An isoleucine in a loop, with an aspartate right beside it, marks this binding site on small ubiquitin-related modifier 2-A-like from the aphid Myzus persicae. Facing it is a helical minibinder of 63 residues. All structures and binding outcomes here are computed predictions, and none has been measured.

The target sequence is: MSELCVLRILKTKKKSKMTVLEKKTPTNVDAPSSIMNRIICITVLSPDASRFLARVKMTTPLGRIMTAYCEINNIRETDVVFRFDGRRISSTDTALSFSIIDGDMIDAIHSN

The starting binder is: QLFPLSKAEQELMKKYKISDQEVYNEYIKNGGGSEQIYKIAIKLLWRDKYPNAYSDYKRIKNQ

Here is the predicted structure of the unmutated complex.
């Protein structure tokens, strides 16, 4: 079973601290230097400037991040829009398809 | 250059004298084979070797 999606959740306004849910990731590079297996850290920025950190493979559907974000923040997924570089993200998009790299930020926009 | 670059990308390549060969090398290093990987390779190269270009790029994209 390819695992691989480690979600990290940190809710601080000032200092983003990585909270590793479980795994060390220096080693997804043991394989060839293919970006398809690379795990990256994506930050989701809330309207109040708080941050939600997630570690996902470049090919993981971003819906996994969106769902986790909504669960942690007690918000319905229908009440949140996620955007990167001004483009709306759908649940089937990936970091690969959106050209998101390690350390990039996604904006969460609450509708209500 | 292997795939079309946006206007912002072209301007930053010129401003910081970033070579097409370096971008291609990064692209191959990351597996190659698609425009998606090419666009990611540009960002990785800039982040790693041309931080000023990367900062400018992010600033432009956040407008």
């Amino acid at each position: 079973m390819s695992e691989l999606c480690v979600l990290r959740i940190l809710k601080t306004k000032k200092k983003s601290k990585m909270t590793v849910l479980e795994k060390k990731t220096p080693t997804n590079v043991d394989a060839p230097s293919s970006i398809m297996n690379r795990i990256i850290c994506i930050t989701v920025l809330s309207p109040d400037a708080s941050r939600f950190l997630a570690r996902v493979k470049m090919t993981t559907p971003l819906g996994r991040i969106m769902t986790a974000y909504c669960e942690i923040n007690n918000i319905r997924e229908t009440d949140v829009v996620f955007r990167f570089d001004g483009r709306r993200i759908s649940s089937t998009d990936t970091a690969l398809s959106f050209s998101i790299i390690d350390g990039d930020m996604i904006d969460a926009i609450h509708s209500n | 250059q292997l795939f079309p670059l946006s206007k912002a990308e072209q301007e930053l390549m010129k401003k910081y004298k970033i070579s097409d060969q370096e971008v291609y090398n990064e692209y191959i290093k990351n597996g190659g084979g698609s425009e998606q990987i090419y666009k990611i390779a540009i960002k990785l190269l800039w982040r790693d070797k041309y931080p000023n270009a990367y900062s400018d790029y992010k600033r432009i994209k956040n407008q």

That isoleucine is the target's Ile101, and the binder's Ile40, Lys43, Leu44 and Arg47 from helix 3 gather around it, along with Tyr54 from helix 4. The target also offers hydrophobic side chains at Ile35, Met58 and Leu96, and acidic ones at Asp85, Asp102 and Asp104. Each mutant is made from, and compared with, the best design so far, called the current lead.

For the K61M mutant, predicted affinity rises relative to the starting binder. Lys61, in binder helix 4, rests against the target's Asp85 without forming a salt bridge, and methionine keeps that contact with an uncharged chain. Elsewhere, binder Lys43 loses its salt bridge to target Asp104, so the contacts do not readily explain the gain. K61M is carried forward.

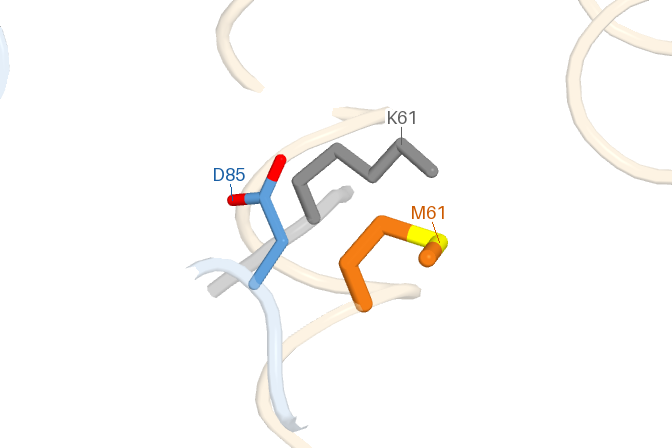
K61M beside target Asp85, with the old side chain gray, the new one orange and the target residue blue. Only one of the repeated predictions is pictured each time, with dashes for its possible hydrogen bonds; some don't hold up in repeat predictions, and the text doesn't count them.

As I read the prediction, M13I with K39V is a loss for binding. Binder Met13 has no steady target contact, and Lys39 only grazes target Ser99, yet the mutant cannot be placed confidently on the target. Both replacements branch at the beta carbon, which may unsettle their helices. Neither is kept.

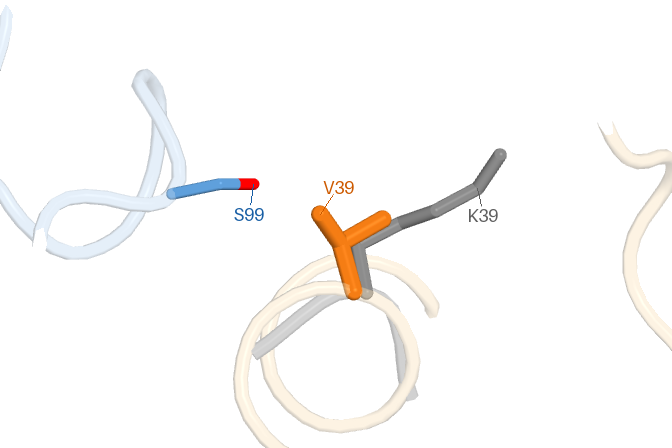
K39V near target Ser99, with the mutant laid onto the earlier design's pose.

Should the binder carry K43R and K58L, its affinity is expected to fall sharply. In the current lead both lysines form salt bridges with target Asp85, and Lys43 also hydrogen-bonds to the backbone of target Ser99. The mutant has no reliable binding geometry. Arginine keeps the charge in a different shape while leucine removes it, and either could be responsible.

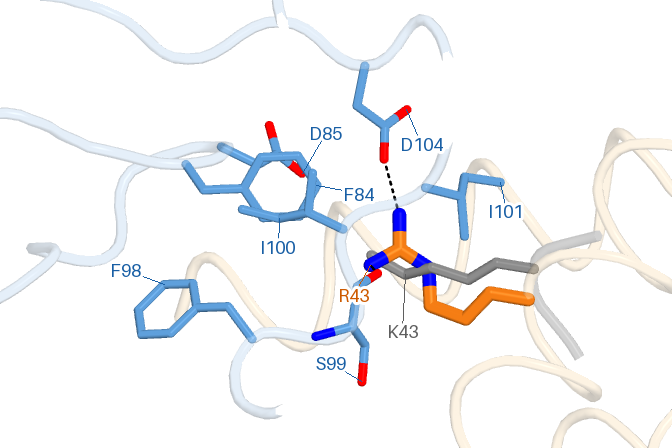
K43R among target residues including Asp85, Ser99, Ile101 and Asp104.

The Q36Y and L44I mutant is predicted to bind about as well as the current lead. Tyr36 keeps the glutamine's contact with target Leu96 and reaches Ser97, while Ile44 meets target Ile101 as leucine does. Binder Lys58 also gains a salt bridge to target Asp104. Added contacts need not add up to a better design, and the lead stays.

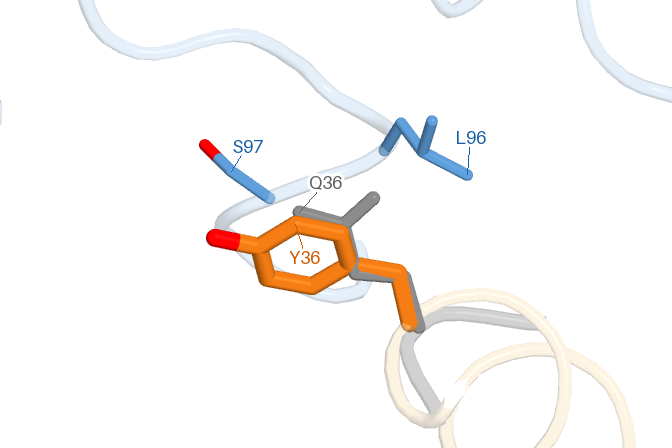
Q36Y beside target Leu96 and Ser97.

Versus the current lead, Q36A with R47E is modelled to bind far worse. Binder Gln36 lies against target Leu96, and Arg47 lies along target Ile101 while hydrogen-bonding to the backbone of Asp102. The mutant's placement is uncertain. Reversing a charge beside an acidic loop plausibly causes repulsion, though trimming Gln36 may contribute.

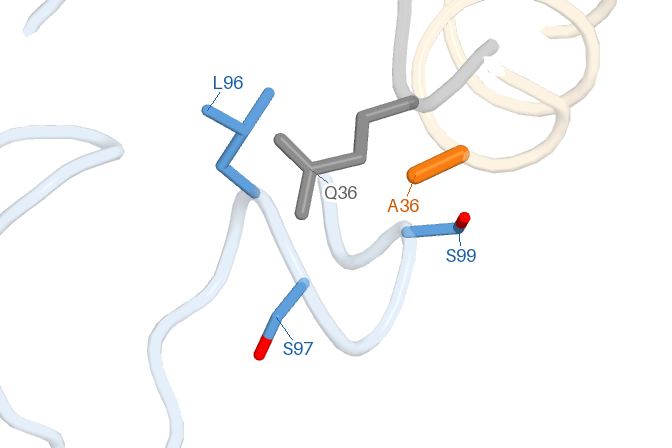
Q36A with target Leu96, Ser97 and Ser99.

For the Y54F mutant, computed affinity falls relative to the current lead. Binder Tyr54 hydrogen-bonds to target Asp104, and with phenylalanine no dependable complex emerges. Because this mutation removes only the hydroxyl, it suggests that the hydrogen bond helps hold the binder in place.

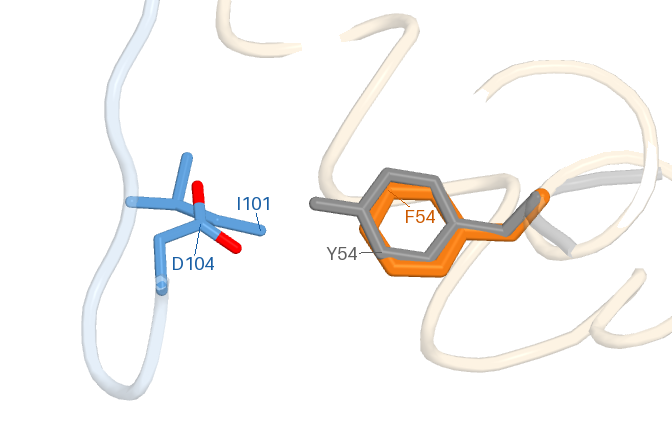
Y54F near target Ile101 and Asp104, with the mutant laid onto the earlier design's pose.

I read Q36L with K43H as a large predicted loss for binding. The mutant settles into no trustworthy arrangement. Leucine could in principle take over Gln36's contact with target Leu96, but histidine, shorter than lysine and mostly neutral, seems ill suited to linking target Asp85 and the Ser99 backbone. That makes K43H the likelier cause, although it is not isolated.

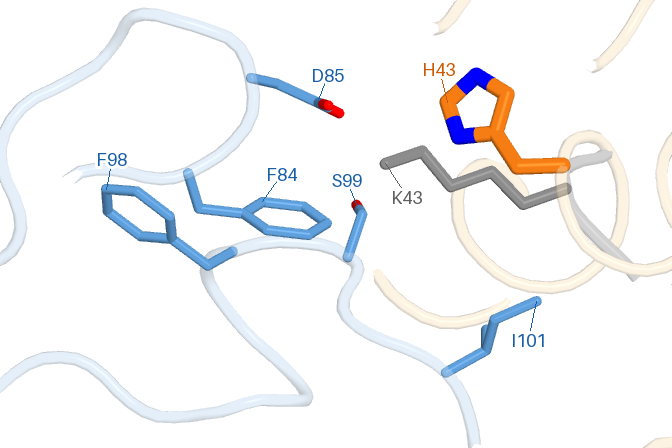
K43H near target Asp85, Ser99 and Ile101, overlaid on the earlier design's pose.

If the binder carries K29I and K58L, its predicted affinity drops steeply. Binder Lys29 only brushes target Pro32, whereas Lys58 pairs with target Asp85 in a way leucine cannot. The new contacts are too uncertain to describe. Both mutants containing K58L fare badly, which points toward that salt bridge, though each carries a second mutation.

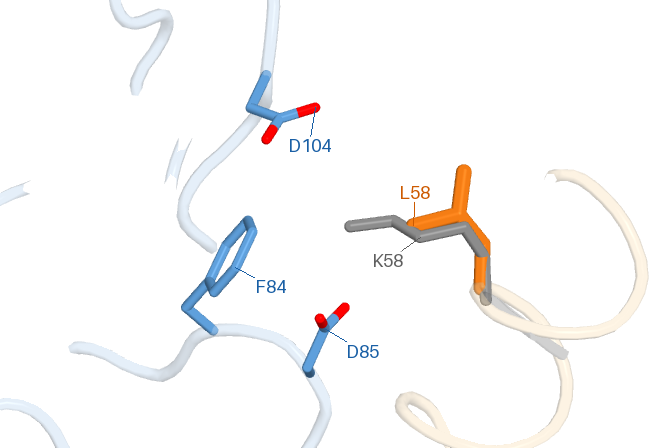
K58L near target Phe84, Asp85 and Asp104, overlaid on the earlier design's pose.

The N30L and Y57L mutant is expected to bind less avidly than the current lead. Binder Asn30 hydrogen-bonds to target Arg38, and Tyr57 just reaches target Asp85. The leucines give up an amide and an aromatic ring, but with no convincing model of the complex, the cost cannot be assigned to either. The lead is unchanged.

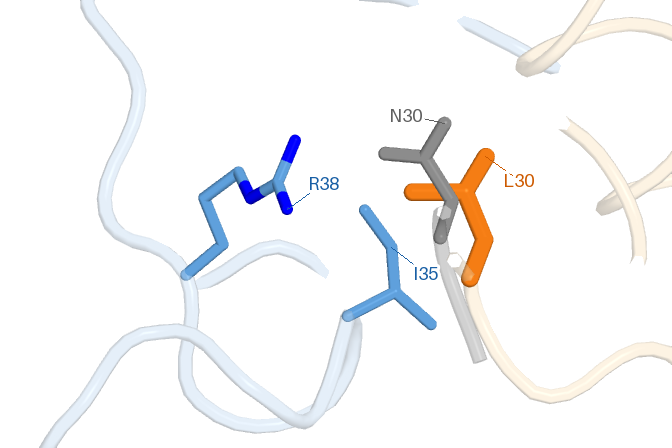
N30L beside target Ile35 and Arg38.

Against the current lead, I18V with N30L is predicted to bind far better. Leu30 trades the hydrogen bond for light contact with target Ser33, Ile35 and Arg38, while binder position 18, in a loop, has no steady target contact before or after. Binder Gln36 gains a backbone hydrogen bond with target Ser99, and binder Ile40 leaves target Met58, suggesting a small shift in seating. Since N30L also appears in the previous mutant, its partner evidently matters: Y57L may hurt, I18V may help, or both. I18V and N30L are carried forward together.

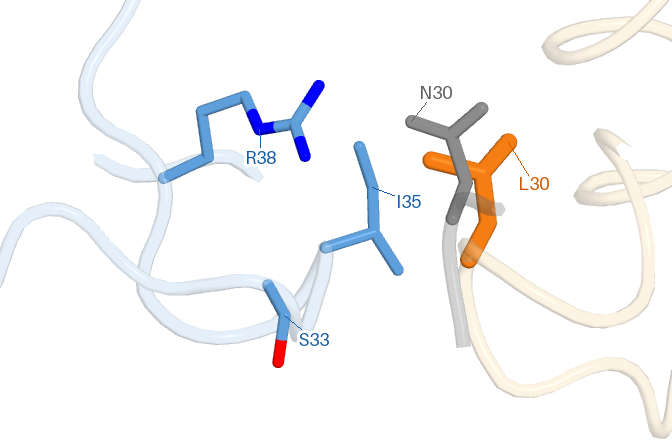
N30L with target Ser33, Ile35 and Arg38.

For the K39I and M61I mutant, modelled affinity rises above that of the current lead. Ile39 sits against target Ser99, which lysine hardly reaches, and Ile61 keeps methionine's contact with target Asp85. Binder Ile37 now meets target Leu96, and Lys58 adds a salt bridge to target Asp104. A closer overall fit may explain the gain, with neither mutation separately credited. Both join the lead.

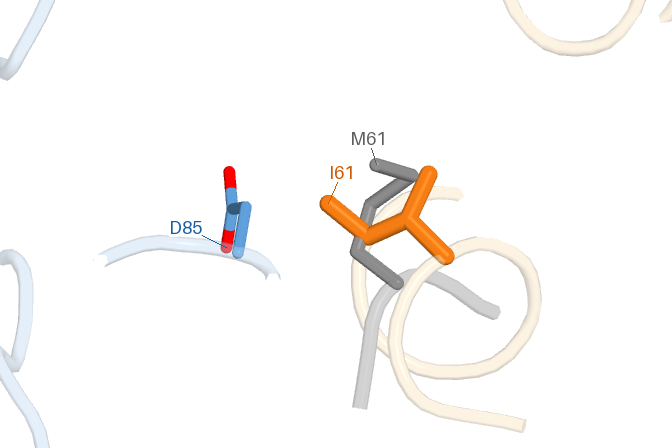
M61I beside target Asp85.

The way I see the prediction, K43M with R47V is a heavy loss for binding. Both original side chains flank target Ile101 and donate hydrogen bonds to the target backbone, Lys43 at Ser99 and Arg47 at Asp102. The mutant finds no clear seat. Its new side chains offer neither charge nor hydrogen-bond donors, so hydrophobic contact alone seems insufficient here.

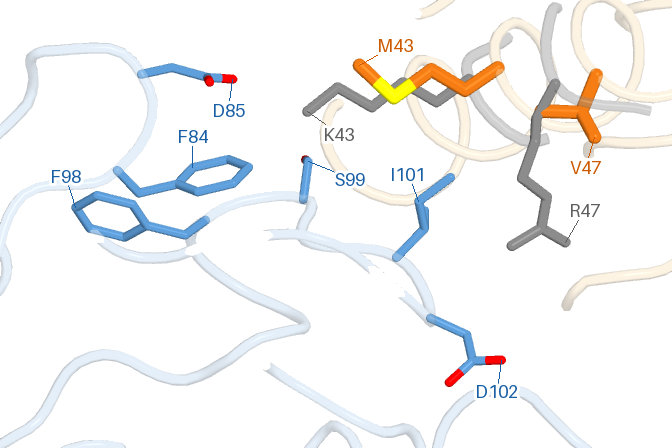
K43M and R47V near target Asp85, Ser99, Ile101 and Asp102, overlaid on the earlier design's pose.

Should the binder carry Y54H, its computed affinity falls a long way. In the current lead Tyr54 touches target Ile101 and Asp104 and hydrogen-bonds to the latter. Histidine makes no lasting target contact, and a regained salt bridge from binder Lys43 to Asp104 does not compensate. Taken with Y54F, this suggests that the position needs both tyrosine's reach and its hydroxyl.

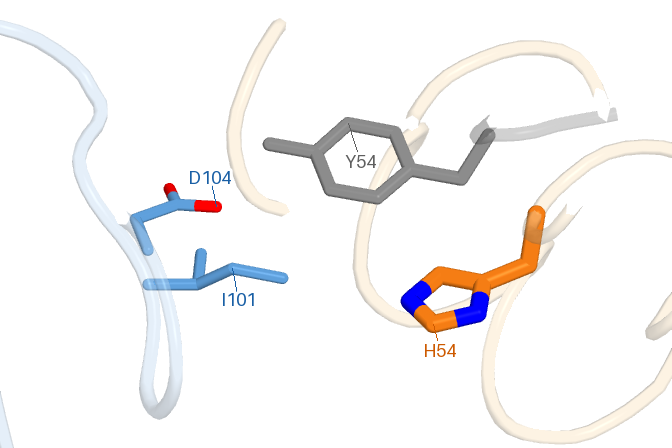
Y54H with target Ile101 and Asp104.

The I61V mutant is expected to bind much as the current lead does. Valine, one carbon smaller, still leans on target Asp85, so that extra carbon appears dispensable. The lead retains Ile61.

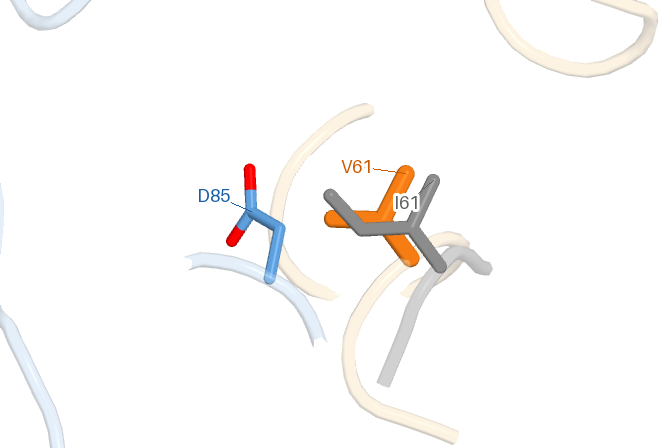
I61V beside target Asp85.

Versus the current lead, E9F with N25E binds worse in the prediction. These positions lie in binder helices 1 and 2, and neither steadily touches the target before or after, so contacts do not explain the result. An effect on the binder's own fold is possible.

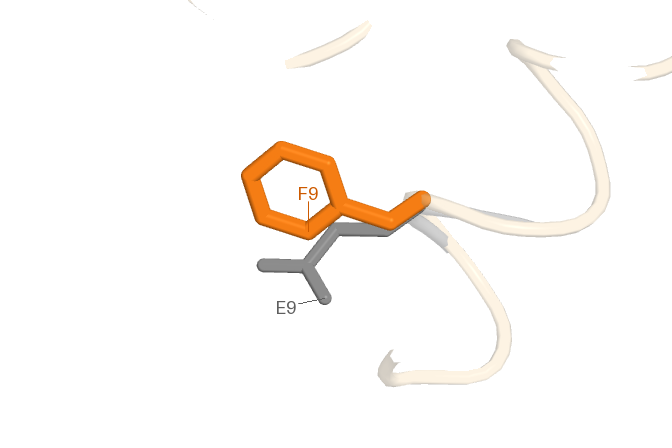
E9F on the binder, with no target residue close enough to be drawn.

For the I37L and I39E mutant, predicted affinity falls far below that of the current lead. Leu37 keeps target Ile35 but loses Leu96, and Glu39 only skims target Ser99. Binder Gln36 also loses its contact with target Ser97 and its backbone hydrogen bond with Ser99, and Tyr54 no longer nestles against target Asp104. The altered branching, the new negative charge or both seem to loosen the seating of helix 3.

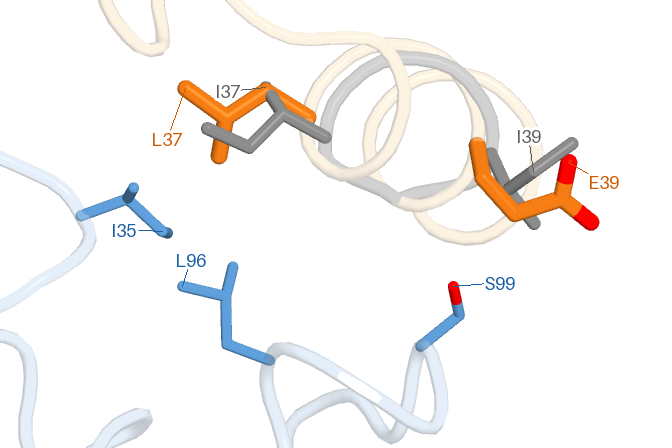
I37L and I39E with target Ile35, Leu96 and Ser99.

To my eye, L44W is a large loss for predicted binding. Leu44 touches only target Ile101, while tryptophan also reaches the target's Ile35, Arg38, Ile40, Met58 and Asp102. Binder Gln36 swaps its backbone hydrogen bond for other hydrogen bonds, but binder Ile37 and Ile39 come away from target Leu96 and Ser99. The bulky ring probably wins its contacts by displacing the rest of the helix, and it is not kept.

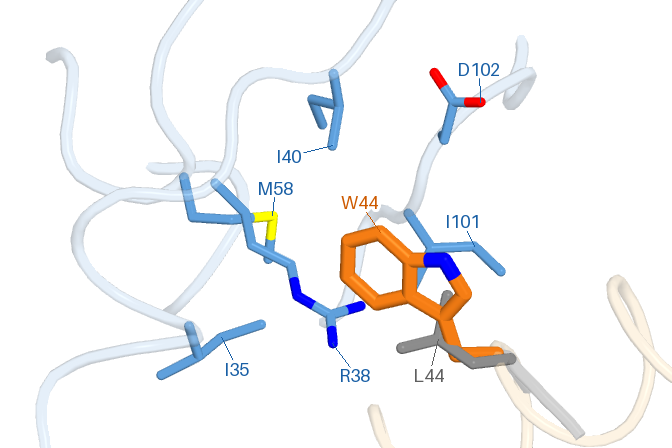
L44W among target Ile35, Arg38, Ile40, Met58, Ile101 and Asp102, with the old binder laid onto the new pose.

The best design overall therefore carries I18V, N30L, K39I and K61I, the last reached by way of methionine. It is predicted to bind far better than the start, and its interface is modelled with confidence.

Its sequence is: QLFPLSKAEQELMKKYKVSDQEVYNEYIKLGGGSEQIYIIAIKLLWRDKYPNAYSDYKRIINQ

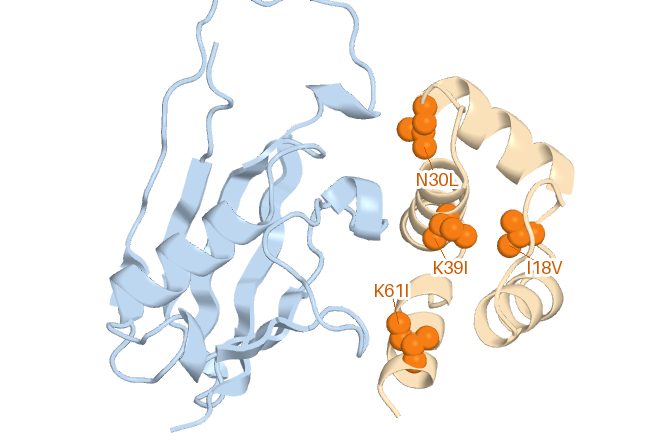
The whole final complex, with the target pale blue, the binder pale orange and side chains that differ from the start as orange spheres.

The predictions favor a binder whose helix 3 presents medium-sized hydrophobic side chains: Ile37 against target Ile35 and Leu96, Ile39 against Ser99, Ile40 across Leu96, Ser99 and Ile101, and Leu44 against Ile101. Binder Leu30 extends this surface at target Ile35, favored in company with Val18, and Gln36 adds a backbone hydrogen bond with target Ser99. At binder position 61, uncharged methionine is preferred to lysine, and isoleucine and valine serve about equally.

Around that core, the predictions favor long hydrogen-bond donors and positive charges facing the target's acidic loops. Binder Tyr54, reaching target Asp104, has the most direct support. Evidence from paired mutations also favors keeping Lys43 and Arg47 for the target backbone at Ser99 and Asp102, and Lys58 for target Asp85 and Asp104. The changes to avoid are removing or shortening those polar groups, placing acids at binder positions 39 or 47, and crowding position 44 with a ring as large as tryptophan's.